The target was an FkbM family methyltransferase.

Target sequence: MKKEDVVTLKLTDEDVEYKMYLPFKETDYIQKIVNETKQPYEYDMLQAMLQRIPKGGVVLDVGMNIANHSLFLAANGYKVFSFEANPKMSAIAKKSIALNGFENKIKVYEMGVSNREEVAHFAEEIPYNYGAMSLTQGAPSSAGGGKLQAPRRP

Starting binder sequence: SKLASLKYLFAILKGDSDEVFEEIEKAMKKAKKKRKKKKKKKGAEEFADVFGDTSLEFLVYDEERGEWQLVENIEELLNLLFDSNQ

Co-folded model of the target and the binder:
């Protein structure tokens, strides 16, 4: 792990400091933004989330990528379960987690969360498809069906 | 009408945080062991086994509306996740 690929994020609004491993900071969109700004990607949304969720709570980060959101949350005292099927991305994330000693705050699962029947079928026969939610399958059924508590529409 | 604006972050709003964290971690370990014994278990089904049939509530950000939405069960959460990938 090259020292120049490690970036320190010092966030004065939250009074926290943590590190990220950004091996593709010159080509990857998210990594470039983090390297240039020294802030997490989607920082405004993350700050808004802190205002709405219980302090020290539990968060699920589905499709964590390089753990951009998970690292921010862990630095702010949250506990995270993080899911990423791409082993290349999860390897980067795990290095960042280790850099901060966040192994007990962020639990990583190298798996996708997707349509139950279609992805499970592929995953059993072709395991590398665990995170491939690109098959455009919706929920296995219109199961929210008869009793959907979706926001009312006038 | 598009769920694609929803983010992939889900906060658990119910229960003591330390207890919830420990219970989920234990359930994930148990699901991983069952996956090695069962030939048809899937990542999504393991997720549903851990979080399905629970009183957990989730808060999801709807970027299109600019507001957080309460999601009351795992089936709604899975629907949001799959629809947001469209």
């Amino acid at each position: 792990m090259k020292k120049e690929d490690v970036v320190t994020l010092k966030l004065t609004d939250e009074d926290v400091e943590y590190k990220m491993y950004l091996p593709f900071k010159e080509t990857d969109y998210i990594q470039k933004i983090v390297n240039e700004t020294k802030q997490p990607y989607e920082y405004d949304m993350l700050q808004a989330m802190l205002q709405r969720i219980p302090k020290g709570g539990v968060v699920l980060d589905v499709g964590m990528n390089i753990a951009n959101h998970s690292l921010f949350l862990a630095a702010n005292g949250y506990k995270v379960f993080s899911f990423e099927a791409n082993p290349k991305m999860s390897a980067i994330a795990k290095k960042s987690i280790a850099l901060n000693g966040f192994e007990n705050k962020i639990k990583v699962y190298e798996m996708g969360v997707s349509n139950r029947e279609e992805v499970a079928h592929f995953a059993e026969e072709i395991p590398y498809n665990y995170g491939a939610m690109s098959l455009t399958q919706g929920a296995p059924s219109s199961a929210g069906g008869g009793k959907l508590q979706a926001p009312r529409r006038p | 009408s598009k769920l694609a604006s929803l983010k992939y972050l889900f906060a658990i709003l119910k229960g003591d945080s330390d207890e919830v964290f420990e219970e989920i971690e234990k359930a994930m370990k148990k699901a991983k062991k069952k996956r090695k014994k069962k030939k048809k278990k899937k990542g999504a089904e393991e997720f549903a086994d851990v979080f399905g049939d629970t009183s957990l509530e989730f808060l999801v950000y709807d970027e299109e509306r600019g507001e957080w939405q309460l999601v009351e069960n795992i089936e709604e959460l899975l629907n949001l996740l799959f629809d947001s990938n469209q």

Every structure and effect on binding below was computed, so each is a plausible guess rather than a measurement.

Relative to the starting design, which served as the first template, Y8D made the predicted interaction far weaker. Binder Tyr8, in the first strand, had formed a backbone hydrogen bond with target Val62 and rested against it. The variant could not be placed reliably, perhaps because a short, charged side chain suited this nonpolar neighbor poorly.

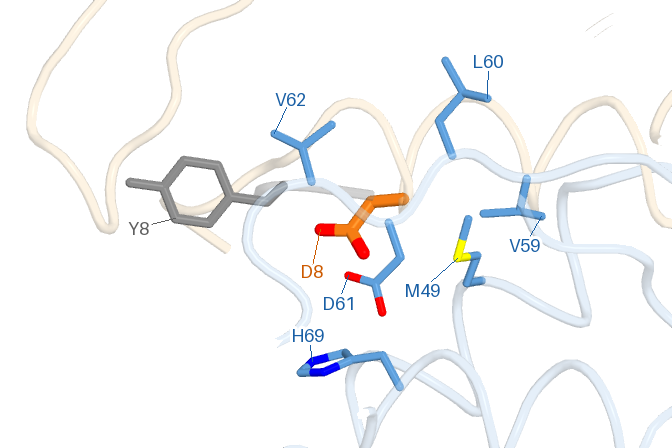
Y8D near target Leu60, Asp61 and Val62, with the old side chain gray, the new one orange and target residues blue. These views use one predicted model apiece and draw its polar contacts as dashes; the text follows the consensus of the predictions, so the two can differ.

With K7R, predicted binding came out about equal to the template, which was kept. Binder Lys7, in a loop, had formed a salt bridge with target Glu42 and touched Met45. Arginine met target Gly63 instead as the binder shifted, suggesting that the salt bridge was dispensable.

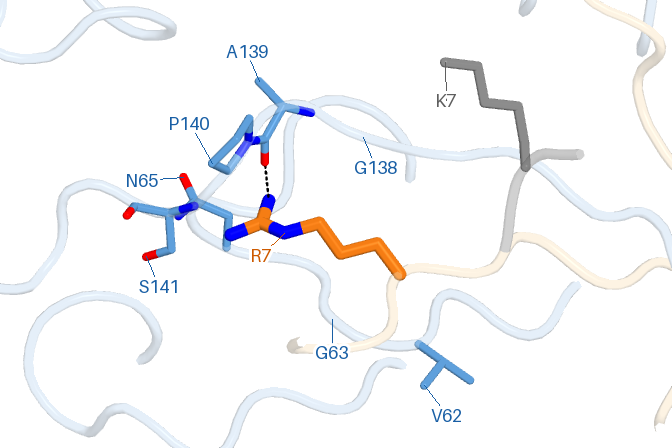
K7R near target Val62, Gly63 and Asn65.

With A48L included, the binder was expected to track the template closely. Ala48, in its second helix, had no consistent partner, whereas leucine reached target Phe122. Lost contacts with target Pro54, Ser114 and Asn115 may have offset that gain, and the substitution was dropped.

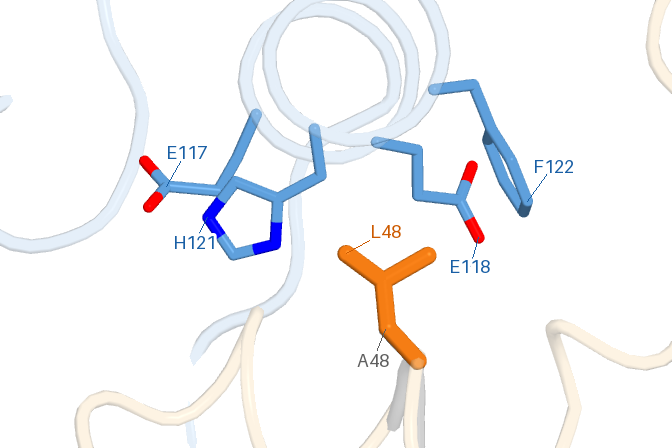
A48L near target His121 and Phe122.

Computationally, the binder carrying I12M and F51G bound much less favorably than the template. Binder Ile12 had paired its backbone with target Val58 and packed against it, while Phe51 in the binder's second helix had covered target Leu60 and Phe83. No dependable binding arrangement emerged. Glycine removed the ring and may have loosened the helix, but neither substitution was tested alone.

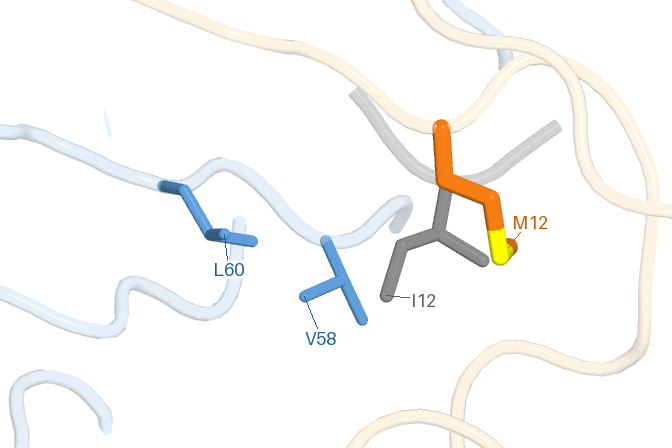
I12M near target Val58 and Leu60.

Per the model, V20M with F21K probably lowered affinity sharply, leaving the binder's placement uncertain. Both original residues, in the first helix, had touched target Val58, and binder Phe21 had also lain against target Lys79, Phe81 and Lys107. A positive charge between those lysines could have been repelled, although methionine may have contributed too.

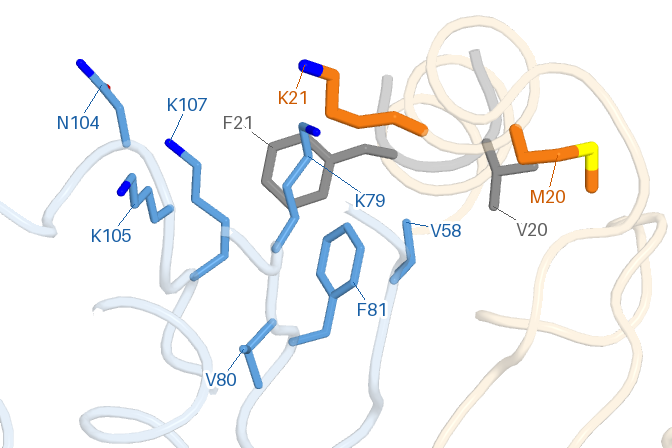
V20M and F21K near target Val58, Lys79, Phe81 and Lys107.

Relative to the template, F10A made the modelled interaction stronger. Binder Phe10, in the first strand, had contacted target Leu60 and Val62. Alanine gave up Val62 but kept both the packing and the backbone hydrogen bond with Leu60. The binder shifted, so a smaller side chain may have let the paired strands settle more comfortably. This variant became the template.

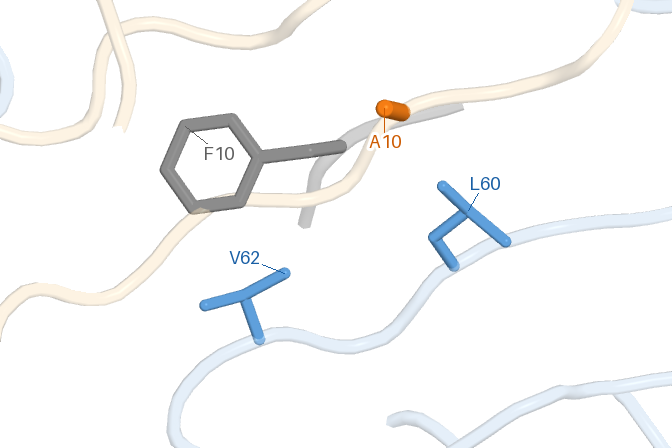
F10A near target Leu60 and Val62.

With T54F, predicted binding came out far weaker than for the template. Binder Thr54 sat in a loop with no lasting hold on the target, yet the variant had no reliable bound position. The contacts did not explain this result.

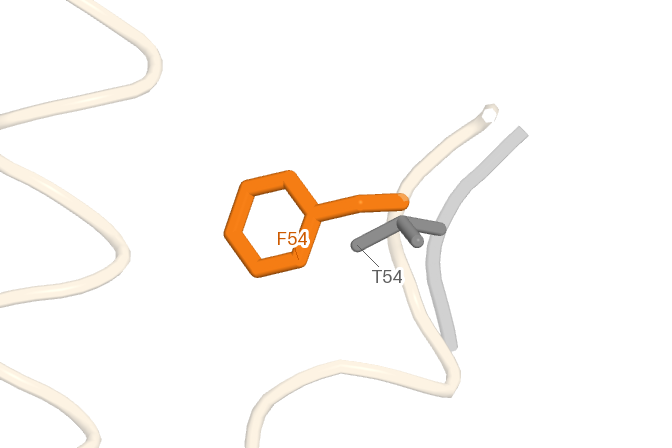
T54F, with no target residue close enough to be drawn.

The variant containing L6D was expected to perform much like the template. At this loop position, leucine and aspartate alike only grazed target Val62 and Gly63. Neighboring binder Lys7 gained interactions with target Asp61, Gly63 and His69, but these brought no clear benefit, and the template stayed.

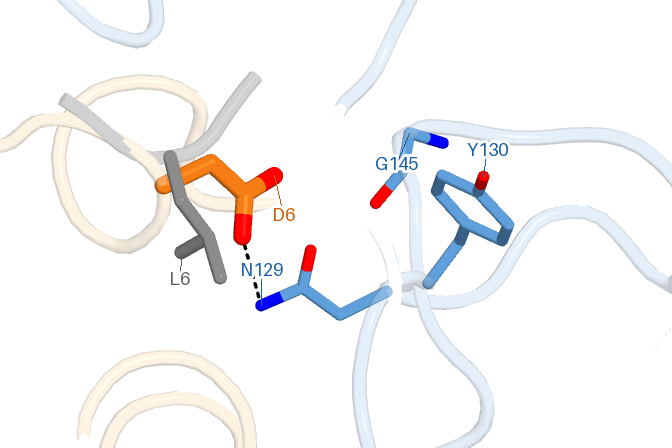
L6D near target Asn129, Tyr130 and Gly145.

Computationally, the binder carrying A4K and A10F bound less favorably than the template. Neither alanine nor lysine at loop position 4 engaged the target consistently. Restoring binder Phe10 recovered its contact with target Val62, but undid the earlier favorable substitution. That reversal plausibly explained the decline, though an effect of the lysine could not be excluded.

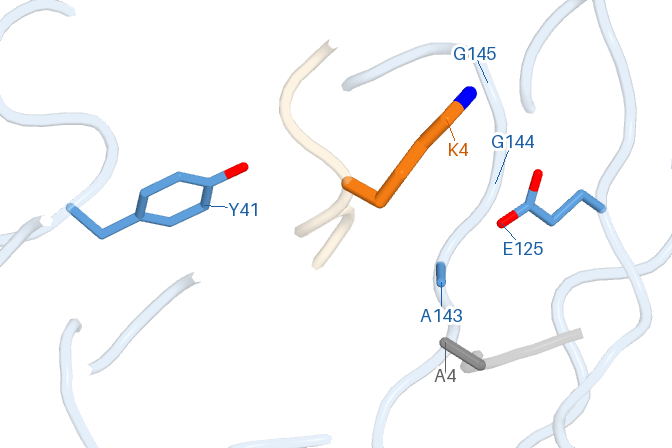
A4K near target Tyr41, Glu125 and Gly144.

Per the model, Y8F with S55D probably boosted affinity. Binder Phe8 preserved tyrosine's backbone hydrogen bond and packing with target Val62, while loop position 55 remained without a regular partner. As the binder shifted, its Leu6 formed a backbone hydrogen bond with target Val113, and its Lys7 bonded to the backbone of target Gly63. This added pairing may have helped, though neither substitution could be credited alone. Both were carried forward.

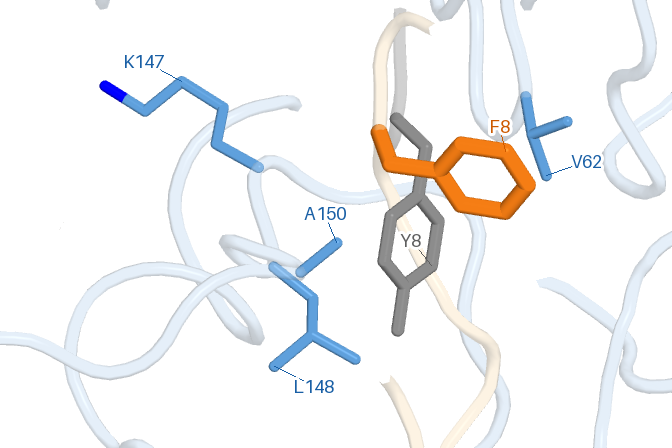
Y8F near target Val62, Lys147 and Leu148.

Relative to that new template, A4L with S5F strengthened the predicted interaction. The small loop residues had only brushed the target around Val113 and Ser114. Binder Leu4 now lay against target Asn115 and hydrogen-bonded to it through the backbone, while binder Phe5 nestled among target Ala85, Gly112, Ser114, Val119 and Leu148. Larger nonpolar side chains seemed to anchor a loose segment, and the pair joined the template.

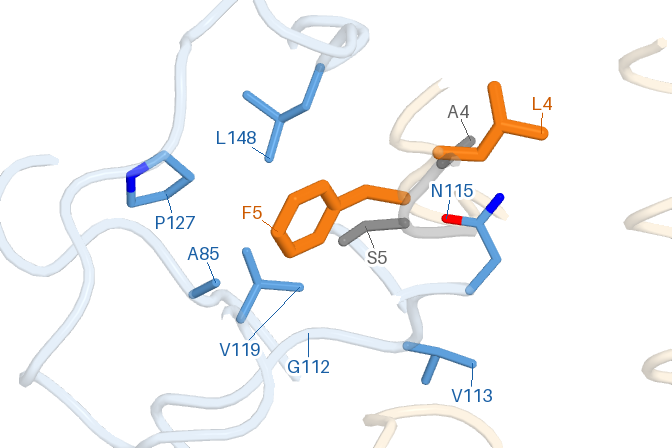
A4L and S5F near target Ala85, Asn115, Val119 and Leu148.

With F5M and A11N, computed binding came out far weaker than for the template. Binder Met5 left the site the ring had occupied and merely skimmed target Asn65, while binder Lys2 and Leu3 also lost contacts. Asn11 in the binder's first strand still touched target Ile53, but set a polar amide against a hydrocarbon side chain. Either change could have been costly.

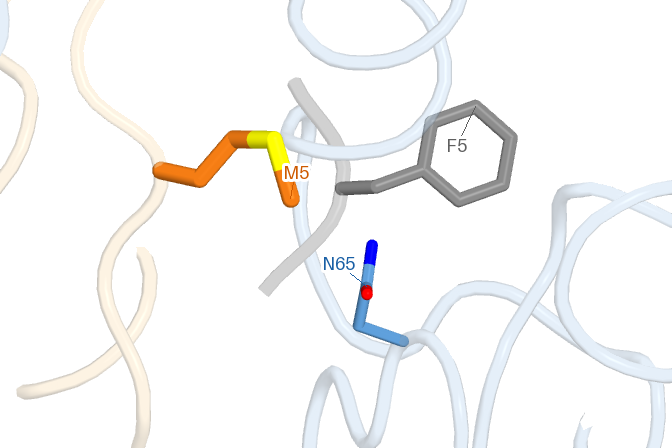
F5M near target Asn65.

With K7L and A10K included, the binder was expected to fall far short of the template. Its Lys7 had made only glancing contacts around target Gly63 and Lys147, whereas its Ala10 had sat against target Leu60. No trustworthy arrangement was found. A long, charged residue beside Leu60 was a plausible cause, though its effect was not isolated.

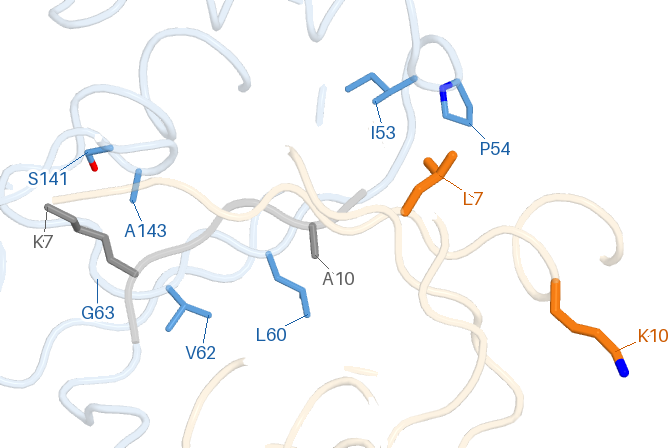
K7L and A10K near target Leu60, Val62 and Gly63.

Computationally, the variant carrying L9D and F21V bound far less favorably than the template. Binder Leu9, in the first strand, had fitted against target Met45, Met49, Asp61 and His69. Aspartate lost that packing and brought its negative charge near target Glu42. Binder Val21 still reached target Lys79 and Phe81 but not Lys107, which also lost its salt bridge to binder Glu25. Repulsion and reduced packing may both have mattered.

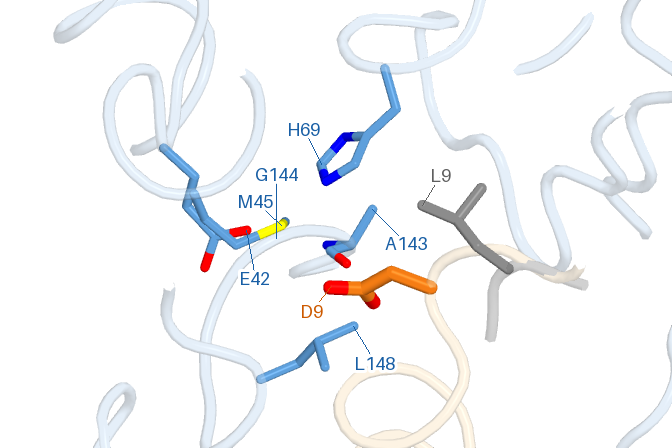
L9D near target Glu42, Met45 and His69.

Per the model, I24M with M28S probably reduced affinity greatly. In the binder's first helix, Met24 retained isoleucine's contact with target Phe81. Binder Ser28 hydrogen-bonded to target Tyr109 but no longer reached Phe83 as methionine had, and contacts near the binder's N-terminus were lost. The new hydrogen bond apparently could not compensate.

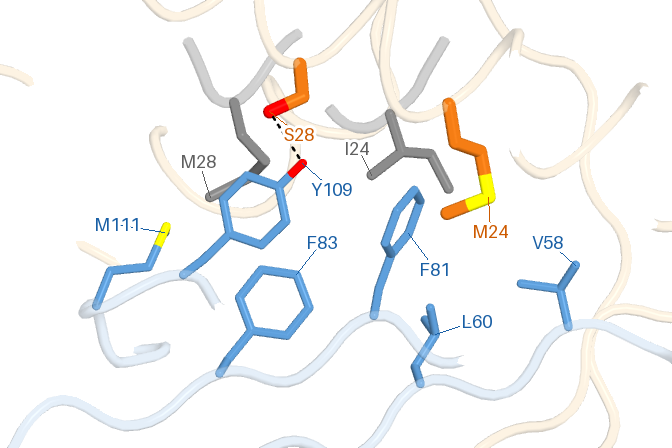
I24M and M28S near target Phe81, Phe83 and Tyr109.

Relative to the template, F8L with D18Q made the predicted interaction much weaker. Binder Leu8 kept the backbone bond and packing with target Val62, but neutral Gln18 in the binder's first helix could not maintain aspartate's salt bridge to target Lys79. Binder Lys2 and Leu3 lost contacts too. The missing charge, the missing ring or both may have been responsible.

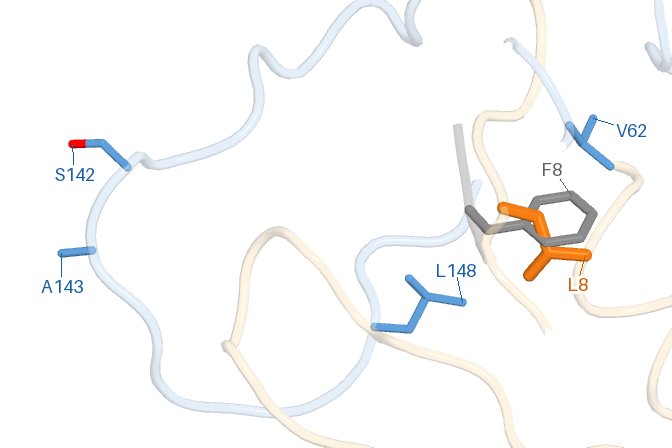
F8L near target Val62 and Leu148.

With L6D and T54F, modelled binding came out stronger than for the template. Binder Asp6 rested against target Ser114, giving up leucine's backbone pairing with Val113, while binder Phe54 had no stable target contact. In the shifted complex, binder Phe5, Phe21 and Phe47 gained contacts with target Arg116, Val58 and Leu60, respectively, although binder Lys2 and Leu3 lost some. On an earlier template, L6D alone had appeared neutral and T54F very harmful, so their effects seemed to depend on each other or on the intervening substitutions. Both were kept.

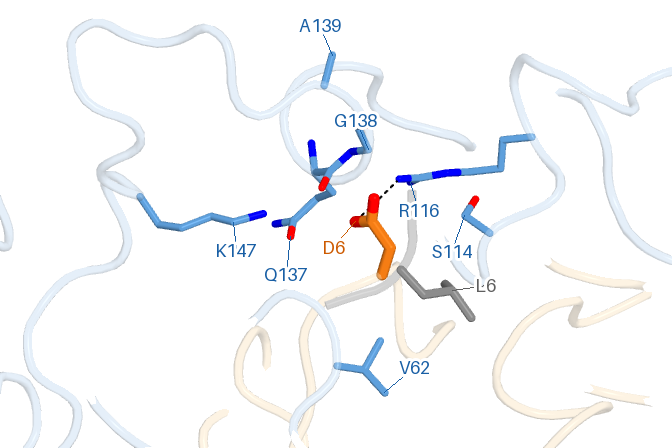
L6D near target Val62, Ser114 and Arg116.

The variant containing G15D and K32V was expected to underperform the template by a wide margin. Neither binder position, one in a loop and the other in the first helix, held the target steadily before or after. The binder shifted, losing the packing of its Phe5 against target Arg116 and its Ala10 against target Leu60. Direct contacts offered no explanation, though altered loop geometry or helix stability was possible.

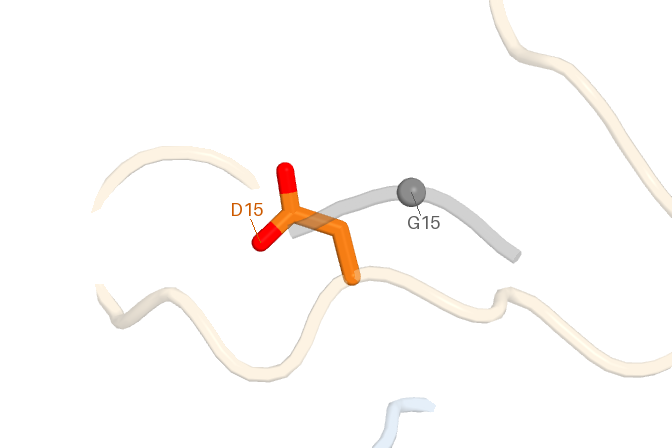
G15D, with no target residue close enough to be drawn.

The best design overall carried A4L, S5F, L6D, Y8F, F10A, T54F and S55D, and was predicted to bind far more strongly than the start, with a confidently modelled interface.

Final binder sequence: SKLLFDKFLAAILKGDSDEVFEEIEKAMKKAKKKRKKKKKKKGAEEFADVFGDFDLEFLVYDEERGEWQLVENIEELLNLLFDSNQ

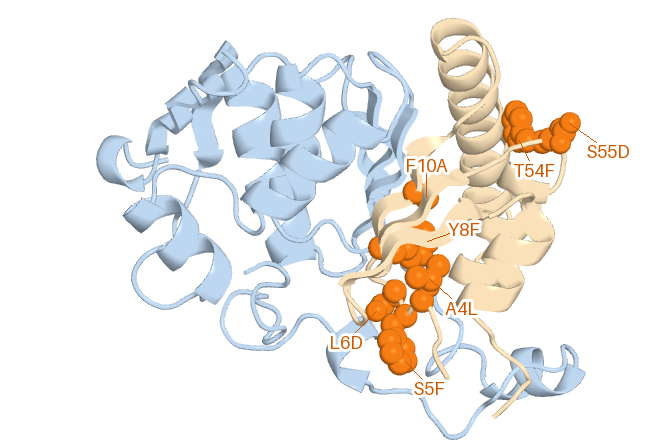
The whole final complex, with the target pale blue, the binder pale orange and side chains that differ from the start as orange spheres.

The predictions favored a binder whose first strand paired through positions 8, 10 and 12 with target Val62, Leu60 and Val58. The preferred strand had an aromatic residue at 8, leucine at 9, small alanines at 10 and 11, and isoleucine at 12. Larger nonpolar residues at binder positions 4 and 5 were favored together, although their contacts changed as the binder moved.

Along the binder's helices, the favored design kept bulky nonpolar residues at 21, 24, 28, 47 and 51 over the target surface formed by Val58, Leu60, Phe81, Phe83 and Tyr109. Acidic residues at binder positions 18 and 25 complemented target Lys79 and Lys107. The predictions argued against aspartate at binder position 8 and, less certainly because the substitutions came in pairs, against charges at 9, 10 or 21 and very small residues at 28 or 51. They also cautioned against treating positions without target contacts as free to change.